Designing a minibinder for RPABC3

The target is RPABC3, a subunit of DNA-directed RNA polymerases I, II, and III, from Ochrophyta.

Target sequence: MATATSARVTLFEDIFEITHLNPEGKKFDLVNRLSATGTTFECDLLLDYNCQIYSLLEGEKMTLVLASTLNLDGTPDDHTSYNPATSHNNELTLADNYEYVMHGRVFDVSYKKDGVVVIAISFGGLLCRLTGDQRHLSSVLPDMRLYVLIKKD

Starting binder: ESVVSEIKKILQNSSGNPVEKFFAIRRLLKENKLNKKEKKEIKKLLEIYAEKSKQYGSFAEDFLEFLLKKI

Predicted starting complex, target first:
């Protein structure tokens, strides 16, 4: 029985409201930097994404998932390659339910004294920074390979 | 071979993505205890590398800042 996001597959999920695009200006033409706040867990998100292939605007809400595998049954995948532009294999994956997907590796997890954690993830060199209560982000570990999956709400 | 020497080799390698170099360095820092002299020298190497990287418009600056906080 495949539910949309099983607890074993999903490391983190929330709906984020985008508050700013490129608040310090664009560094690169094909990359936007967004800031957003999670509606359930109130995490702060900073995310670099390829704006040539995916459009996000201030004020929009998006579902964001961090997952350790794209396999719907939760079995580990090999993280060797992923093509975000296609899903033409014979089997459905978690990516088939989302509009924008990146594969990456957790660079740093820093625990602050007030129970806040700051997580830095590299998606092929693009930054994803999550800041929030460690109780909601405890499944995200250093050096972990994972996916970010995004769809507009 | 010393941790400082290993880091110097990683940074001097003419090939390779800066973020991948920082992943390798992060691992070395995690796996080794460093004295005050080594920490100072590593920070200097990273700062020199950062100045050179700016001429290429690297995405790596944020990851370098995370790395420097661990030293």
């Amino acid at each position: 029985m495949a539910t949309a996001t099983s607890a074993r597959v999903t490391l983190f999920e929330d709906i984020f409201e985008i508050t700013h695009l490129n608040p310090e200006g664009k560094k690169f033409d094909l990359v936007n930097r967004l800031s957003a706040t999670g509606t359930t867990f109130e995490c702060d998100l900073l995310l670099d994404y390829n704006c040539q292939i995916y459009s996000l605007l201030e004020g929009e809400k998006m579902t964001l998932v961090l997952a350790s595998t794209l396999n719907l049954d939760g079995t580990p995948d090999d993280h060797t390659s992923y093509n975000p532009a296609t899903s033409h294999n014979n089997e459905l994956t978690l990516a088939d339910n989302y509009e924008y997907v990146m594969h990456g590796r957790v660079f740093d997890v820093s625990y602050k004294k007030d129970g806040v954690v700051v997580i830095a993830i590299s998606f092929g060199g693009l930054l994803c920074r999550l800041t929030g209560d460690q109780r909601h982000l405890s499944s995200v570990l250093p050096d972990m390979r994972l996916y970010v999956l995004i769809k507009k709400d | 071979e010393s941790v400082v020497s290993e880091i110097k080799k990683i940074l001097q390698n003419s090939s390779g993505n800066p973020v991948e170099k920082f992943f390798a360095i992060r691992r070395l820092l995690k796996e080794n205890k460093l004295n005050k002299k080594e920490k100072k020298e590593i920070k200097k190497l990273l700062e020199i590398y950062a100045e050179k990287s700016k001429q290429y418009g690297s995405f790596a600056e944020d990851f370098l800042e995370f790395l420097l906080k661990k030293i």

All structures and binding outcomes here are computed predictions, not measurements.

Q: The starting design is our first reference. Its R27, in helix 2, sits near the target's R105, which is also positive. Is this binder improved by R27→W?

A: It appears not; predicted binding worsens sharply. No reliable bound structure emerges. Removing a charge repulsion sounds helpful, but the bulky indole may fit poorly here.

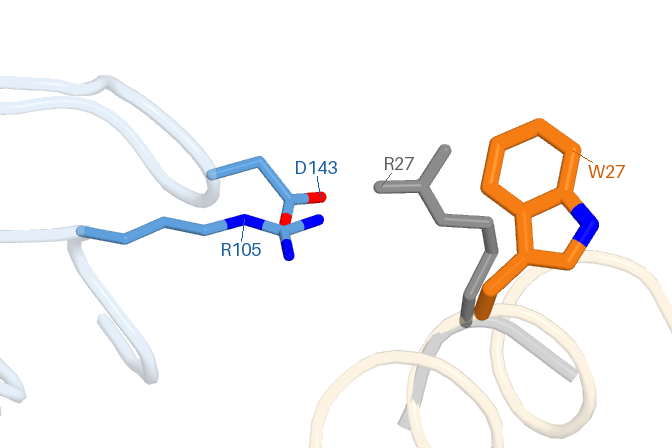
R27→W overlaid on the reference pose, with the old side chain gray, the new one orange, and target R105 and D143 blue. Dashes in these pictures mark polar contacts in a single prediction; the text counts only contacts that most of the models share.

Q: Binder F63, in helix 4, nestles against target F107, I121, S122, L126 and L127. Does F63→L raise, lower or preserve binding?

A: It lowers predicted binding greatly, leaving the binder's placement uncertain. Leucine is still hydrophobic, but probably cannot fill this patch as a flat phenyl ring does.

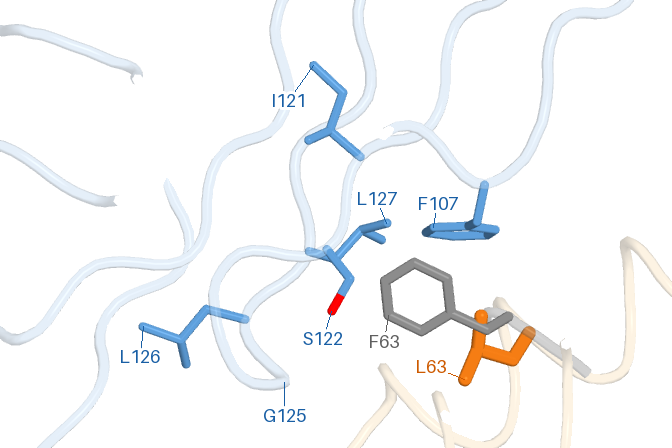
F63→L beside target F107, I121, S122, L126 and L127.

Q: Binder V19 grazes target S122 and G125, while binder F59 rests on target F28, V31 and L126. Binder K70 forms a salt bridge with target D108 and a hydrogen bond with S110. Do V19→N, F59→M and K70→Q undermine what the reference does well?

A: Yes, severely, in the prediction. The complex cannot be modelled with confidence. Glutamine cannot keep the salt bridge, though any of the three edits could be responsible.

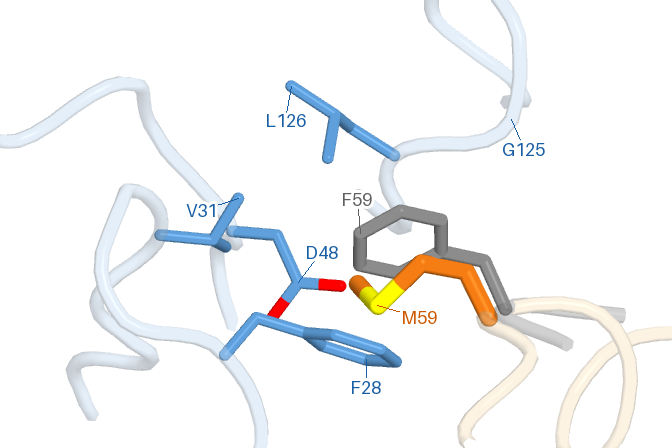
F59→M beside target F28, V31 and L126.

Q: Binder F23 lies against target R105, V106, F107 and S122. Binder R26 also meets F107, and binder F59 covers target F28, V31 and L126. Should we expect F23→N, R26→K and F59→P to leave binding intact or change it?

A: Expect a change, much for the worse, with no dependable docking. Two aromatic rings disappear and proline may disrupt helix 4, but these effects cannot be separated.

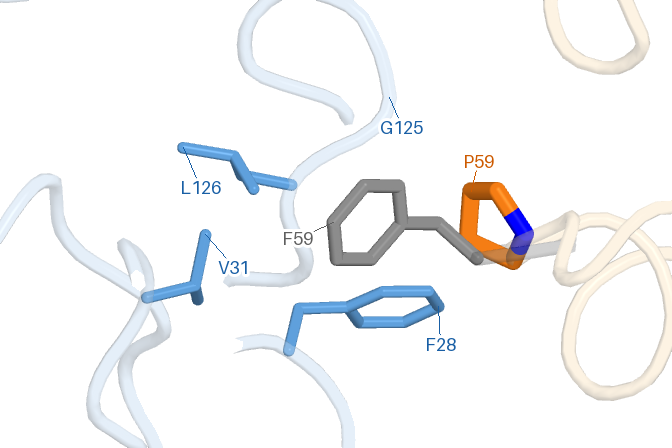
F59→P overlaid on the reference pose, near target F28, V31 and L126.

Q: Binder R26 leans on target F107. What is the effect of R26→H alone?

A: Strongly negative, by prediction. Histidine's rigid ring may sit awkwardly where arginine can bend, although there is no trustworthy structure to check this against.

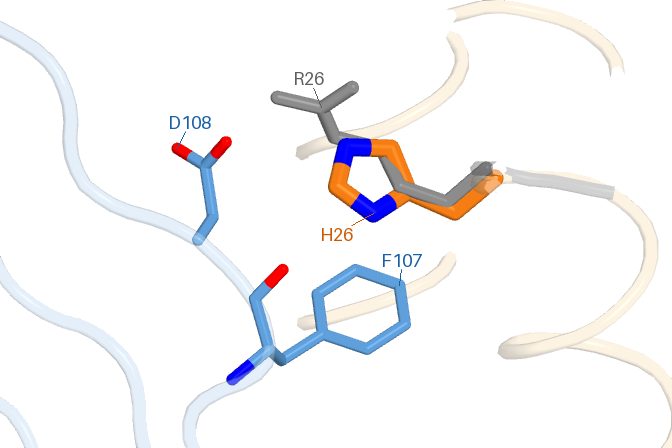
R26→H overlaid on the reference pose, near target F107 and D108.

Q: Binder F23 spans the target strand from R105 to F107 and reaches S122. Is the binder improved by F23→V?

A: It appears not; computed binding falls steeply, and the binder finds no clear seat. Valine is probably too short to cover this surface, and its branching is less suited to a helix.

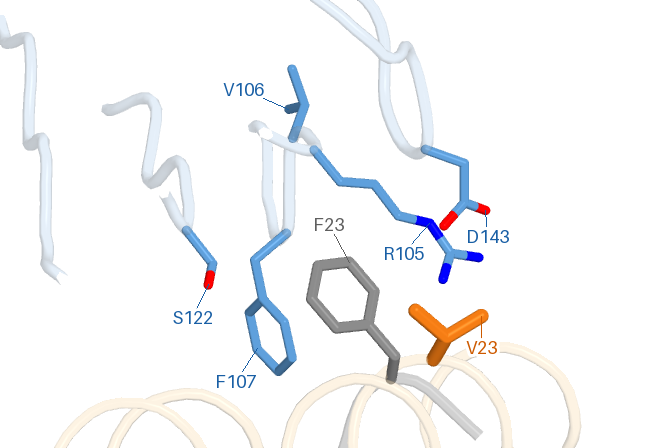
F23→V overlaid on the reference pose, near target R105, V106, F107 and S122.

Q: Binder F23 touches the target's R105 strand, binder F59 its F28 patch, and binder F66 its F107, D108, A120 and R129. Do F23→D, F59→Y and F66→K raise, lower or preserve binding?

A: They lower predicted binding greatly, and the new contacts are uncertain. Placing two charges where rings met the target plausibly carries a cost, but no edit is isolated.

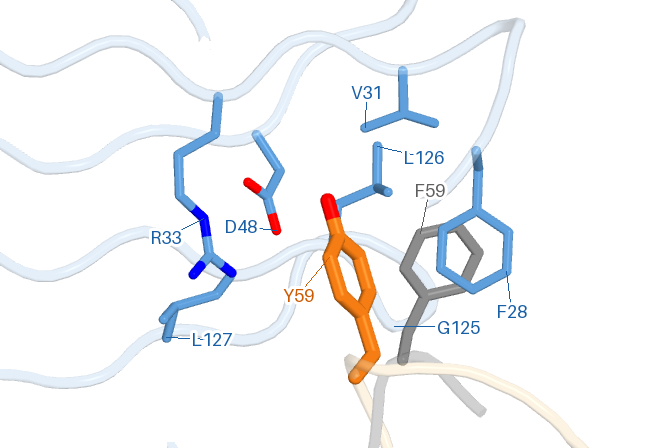
F59→Y overlaid on the reference pose, near target F28, V31, R33 and L126.

Q: Binder F22, in helix 2, presses against target F107. Does F22→L undermine the reference?

A: No, it builds on it: predicted binding improves, and this design becomes the reference. L22 keeps the F107 contact, while binder F59 gains target G125 and binder F63 loses target L126. The smaller hydrophobic side chain may let the helices settle more comfortably.

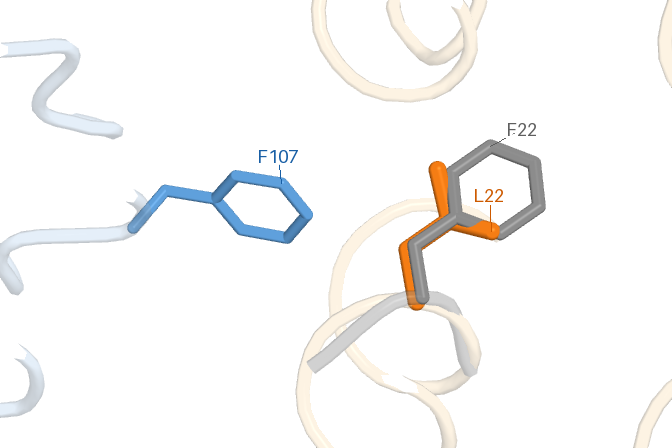
F22→L beside target F107.

Q: Binder F23 covers the target's R105 strand. Binder E61 and D62 form salt bridges with target K27 and R33 respectively, and D62 also touches target L127. Should F23→N, E61→N and D62→H leave binding intact or change it?

A: They change predicted binding much for the worse, with no convincing complex. Losing the ring, the two negative charges or both could explain it.

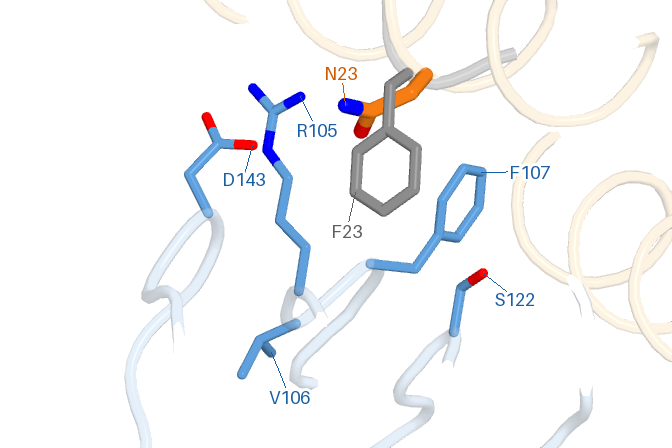
F23→N overlaid on the reference pose, near target R105, V106, F107 and S122.

Q: In this reference, binder E20 pairs with target R105. Binder R26 lies on target F107, hydrogen-bonds to its backbone and pairs with D108, while binder K70 engages target D108 and S110. What is the effect of E20→L, R26→A and K70→R?

A: Strongly negative, as computed, with the binding geometry unresolved. Removing or reshaping several salt bridges together may be too costly, though this says little about each edit alone.

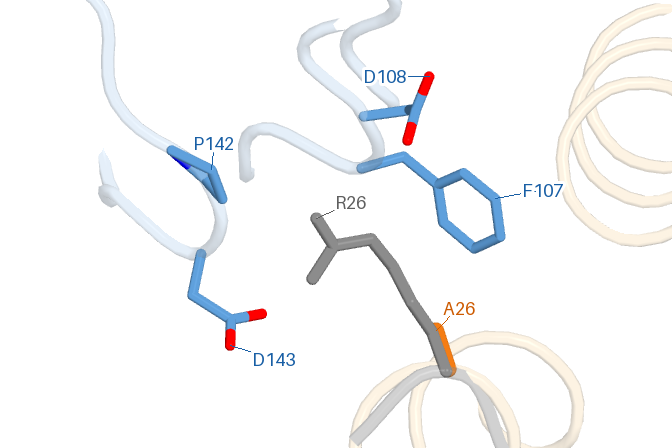
R26→A overlaid on the reference pose, near target F107 and D108.

Q: Binder K30, in helix 2, just brushes P142 in a target loop. Is the binder improved by K30→R?

A: It appears not; predicted binding is about the same, and the edit is not kept. Arginine retains the charge and only skims target F107, P142 and D143, probably too lightly to matter.

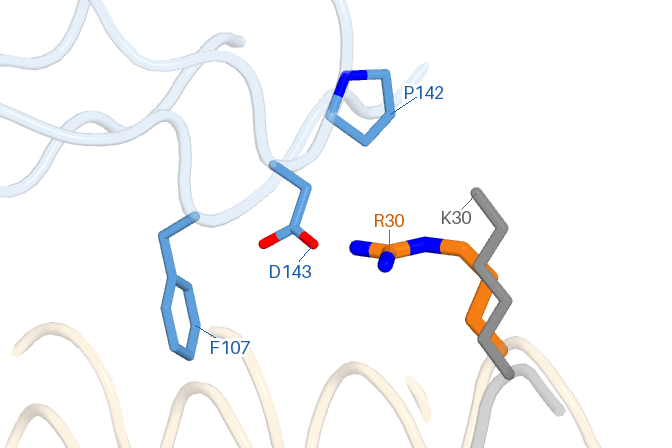
K30→R beside target F107, P142 and D143.

Q: Binder V19 makes glancing contact with target S122 and G125. Does V19→L raise, lower or preserve binding?

A: It lowers predicted binding greatly, and no bound arrangement is reliable. Light contact need not mean spare room, so the longer leucine may crowd the target's loop.

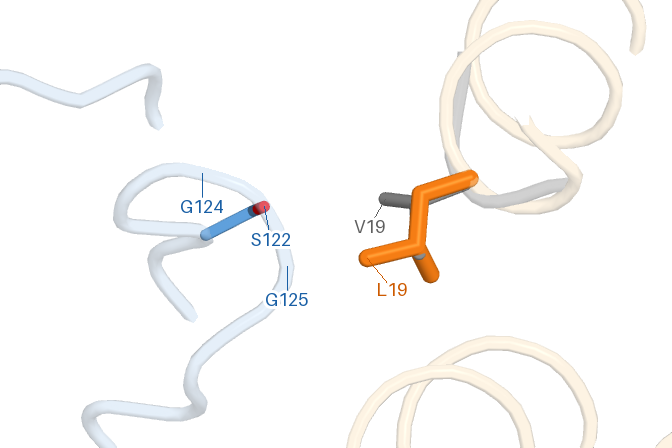
V19→L overlaid on the reference pose, near target S122, G124 and G125.

Q: Binder R26 engages target F107 and D108, binder K30 grazes target P142, and binder E41, in helix 3, has no lasting target contact. Do R26→A, K30→R and E41→Q undermine the reference?

A: No, they improve predicted binding, and all three join F22→L in the new reference. A26 still touches F107 but gives up arginine's polar contacts. R30 rests on P142, Q41 stays off the interface, and binder F59 loses target V31.

A small residue at binder position 26 may let R30 settle closer, but the credit belongs to the combination. Context matters: K30→R alone is neutral, and R26→A fares badly alongside E20→L and K70→R.

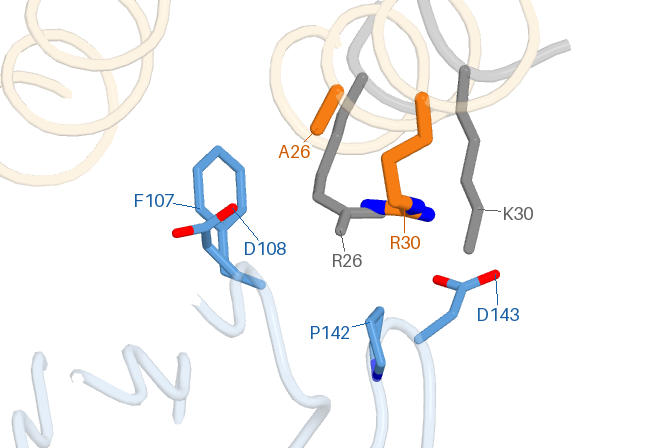
R26→A and K30→R beside target F107, D108, P142 and D143.

Q: Binder F23 lies along the target's R105 strand, binder F59 meets its F28, G125 and L126, and binder F63 its F107, I121, S122, G125 and L127. Should F23→L, F59→L and F63→Y leave binding intact or change it?

A: Expect a large change for the worse, with no well-defined complex. Leucines cover less surface and tyrosine may bury an unpartnered hydroxyl, but the blame cannot be divided.

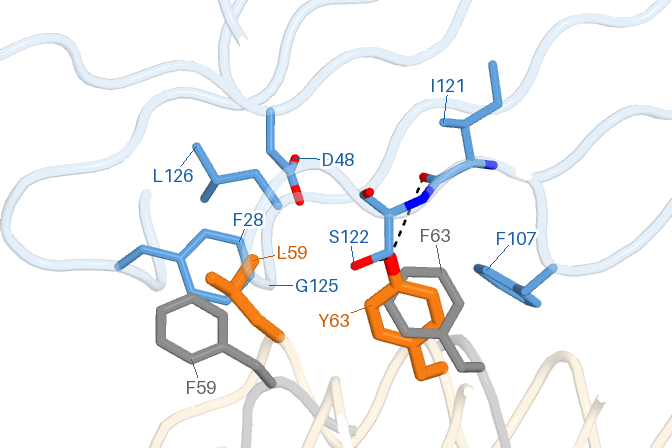
F63→Y and F59→L beside target F28, F107, I121, S122 and L126.

Q: Binder A50, in helix 3, makes no consistent contact with the target. What is the effect of A50→H?

A: Strongly negative in the prediction, with the binder's position in doubt. Interface contacts do not explain this; the larger side chain might disturb the binder's own fold.

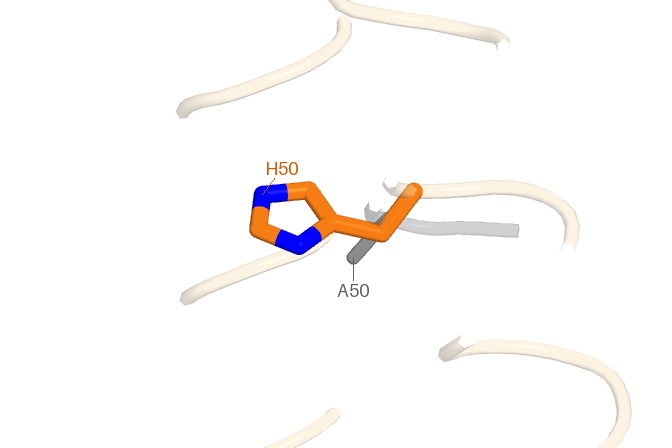
A50→H, with no target residue close enough to draw.

Q: Binder F66 now sits against target A120, L127 and R129. Is the binder improved by F66→I?

A: It appears so; predicted binding improves, and the edit enters the reference. I66 contacts target F107 and D108 instead. A compact hydrophobic side chain may fit better among those already surrounding F107.

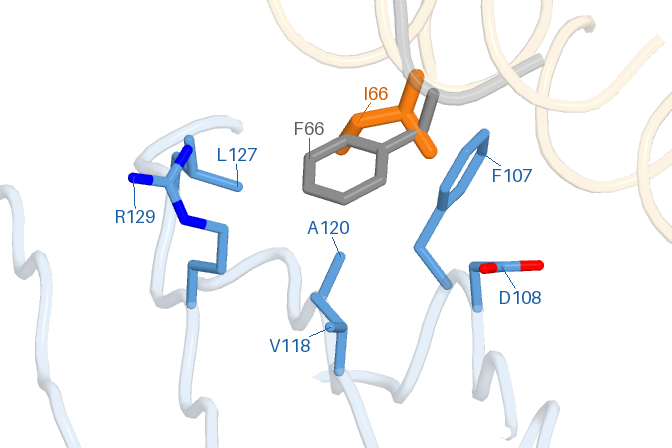
F66→I beside target F107, D108, A120, L127 and R129.

Q: Binder A26 touches target F107 with its methyl group. Does A26→W undermine the reference?

A: Yes, predicted binding drops sharply, and no credible docking remains. Together with the histidine result, this suggests that the site has little room for a rigid ring.

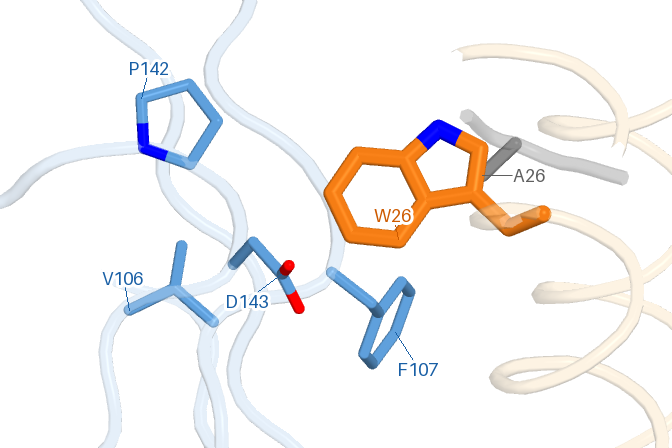
A26→W overlaid on the reference pose, near target V106, F107, P142 and D143.

Q: Binder F59 rests on target F28, G125 and L126. Should F59→A leave binding intact or change it?

A: It leaves predicted binding roughly intact, and the reference keeps F59. A59 only grazes G125, while binder K70 gains a hydrogen bond to the backbone of target V109. Either the ring contributes little or that bond may compensate. Losing this ring therefore need not explain the earlier combined designs.

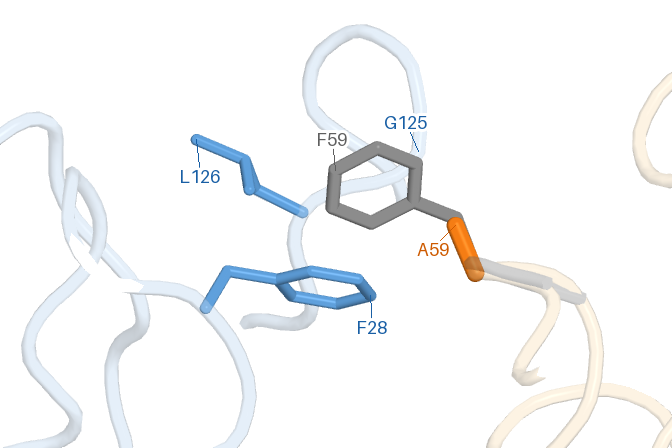
F59→A beside target F28, G125 and L126.

The best design overall carries F22→L, R26→A, K30→R, E41→Q and F66→I. It is predicted to bind far better than the start, with a confidently modelled interface.

Final binder: ESVVSEIKKILQNSSGNPVEKLFAIARLLRENKLNKKEKKQIKKLLEIYAEKSKQYGSFAEDFLEILLKKI

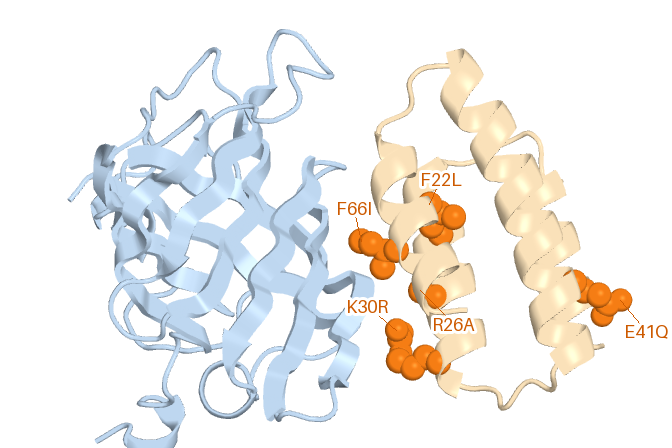
The final complex, with the target pale blue, the binder pale orange, and side chains that differ from the start as orange spheres.

The predictions favor a binder whose helices 2 and 4 surround target F107 with hydrophobic side chains, here L22, F23, A26, F63, I66 and L67. They favor phenylalanine at binder positions 23 and 63, where the rings lie across the target's strands, and the smaller leucine and isoleucine at 22 and 66. Alanine suits position 26 when accompanied by R30 and Q41. Position 59 tolerates alanine despite the contacts its ring makes.

Around this core, the favored design matches the target's charges. Binder E20 pairs with target R105, binder R30 with target D143, binder E61 with target K27, binder D62 with target K27 and R33, and binder K70 with target D108. No single edit establishes the worth of any one of these bridges.

The predictions argue against shrinking binder F23 or F63, placing rings at binder positions 26, 27 or 50, lengthening binder V19, and disturbing several salt bridges at once. They favor a close fit around target F107 over added bulk.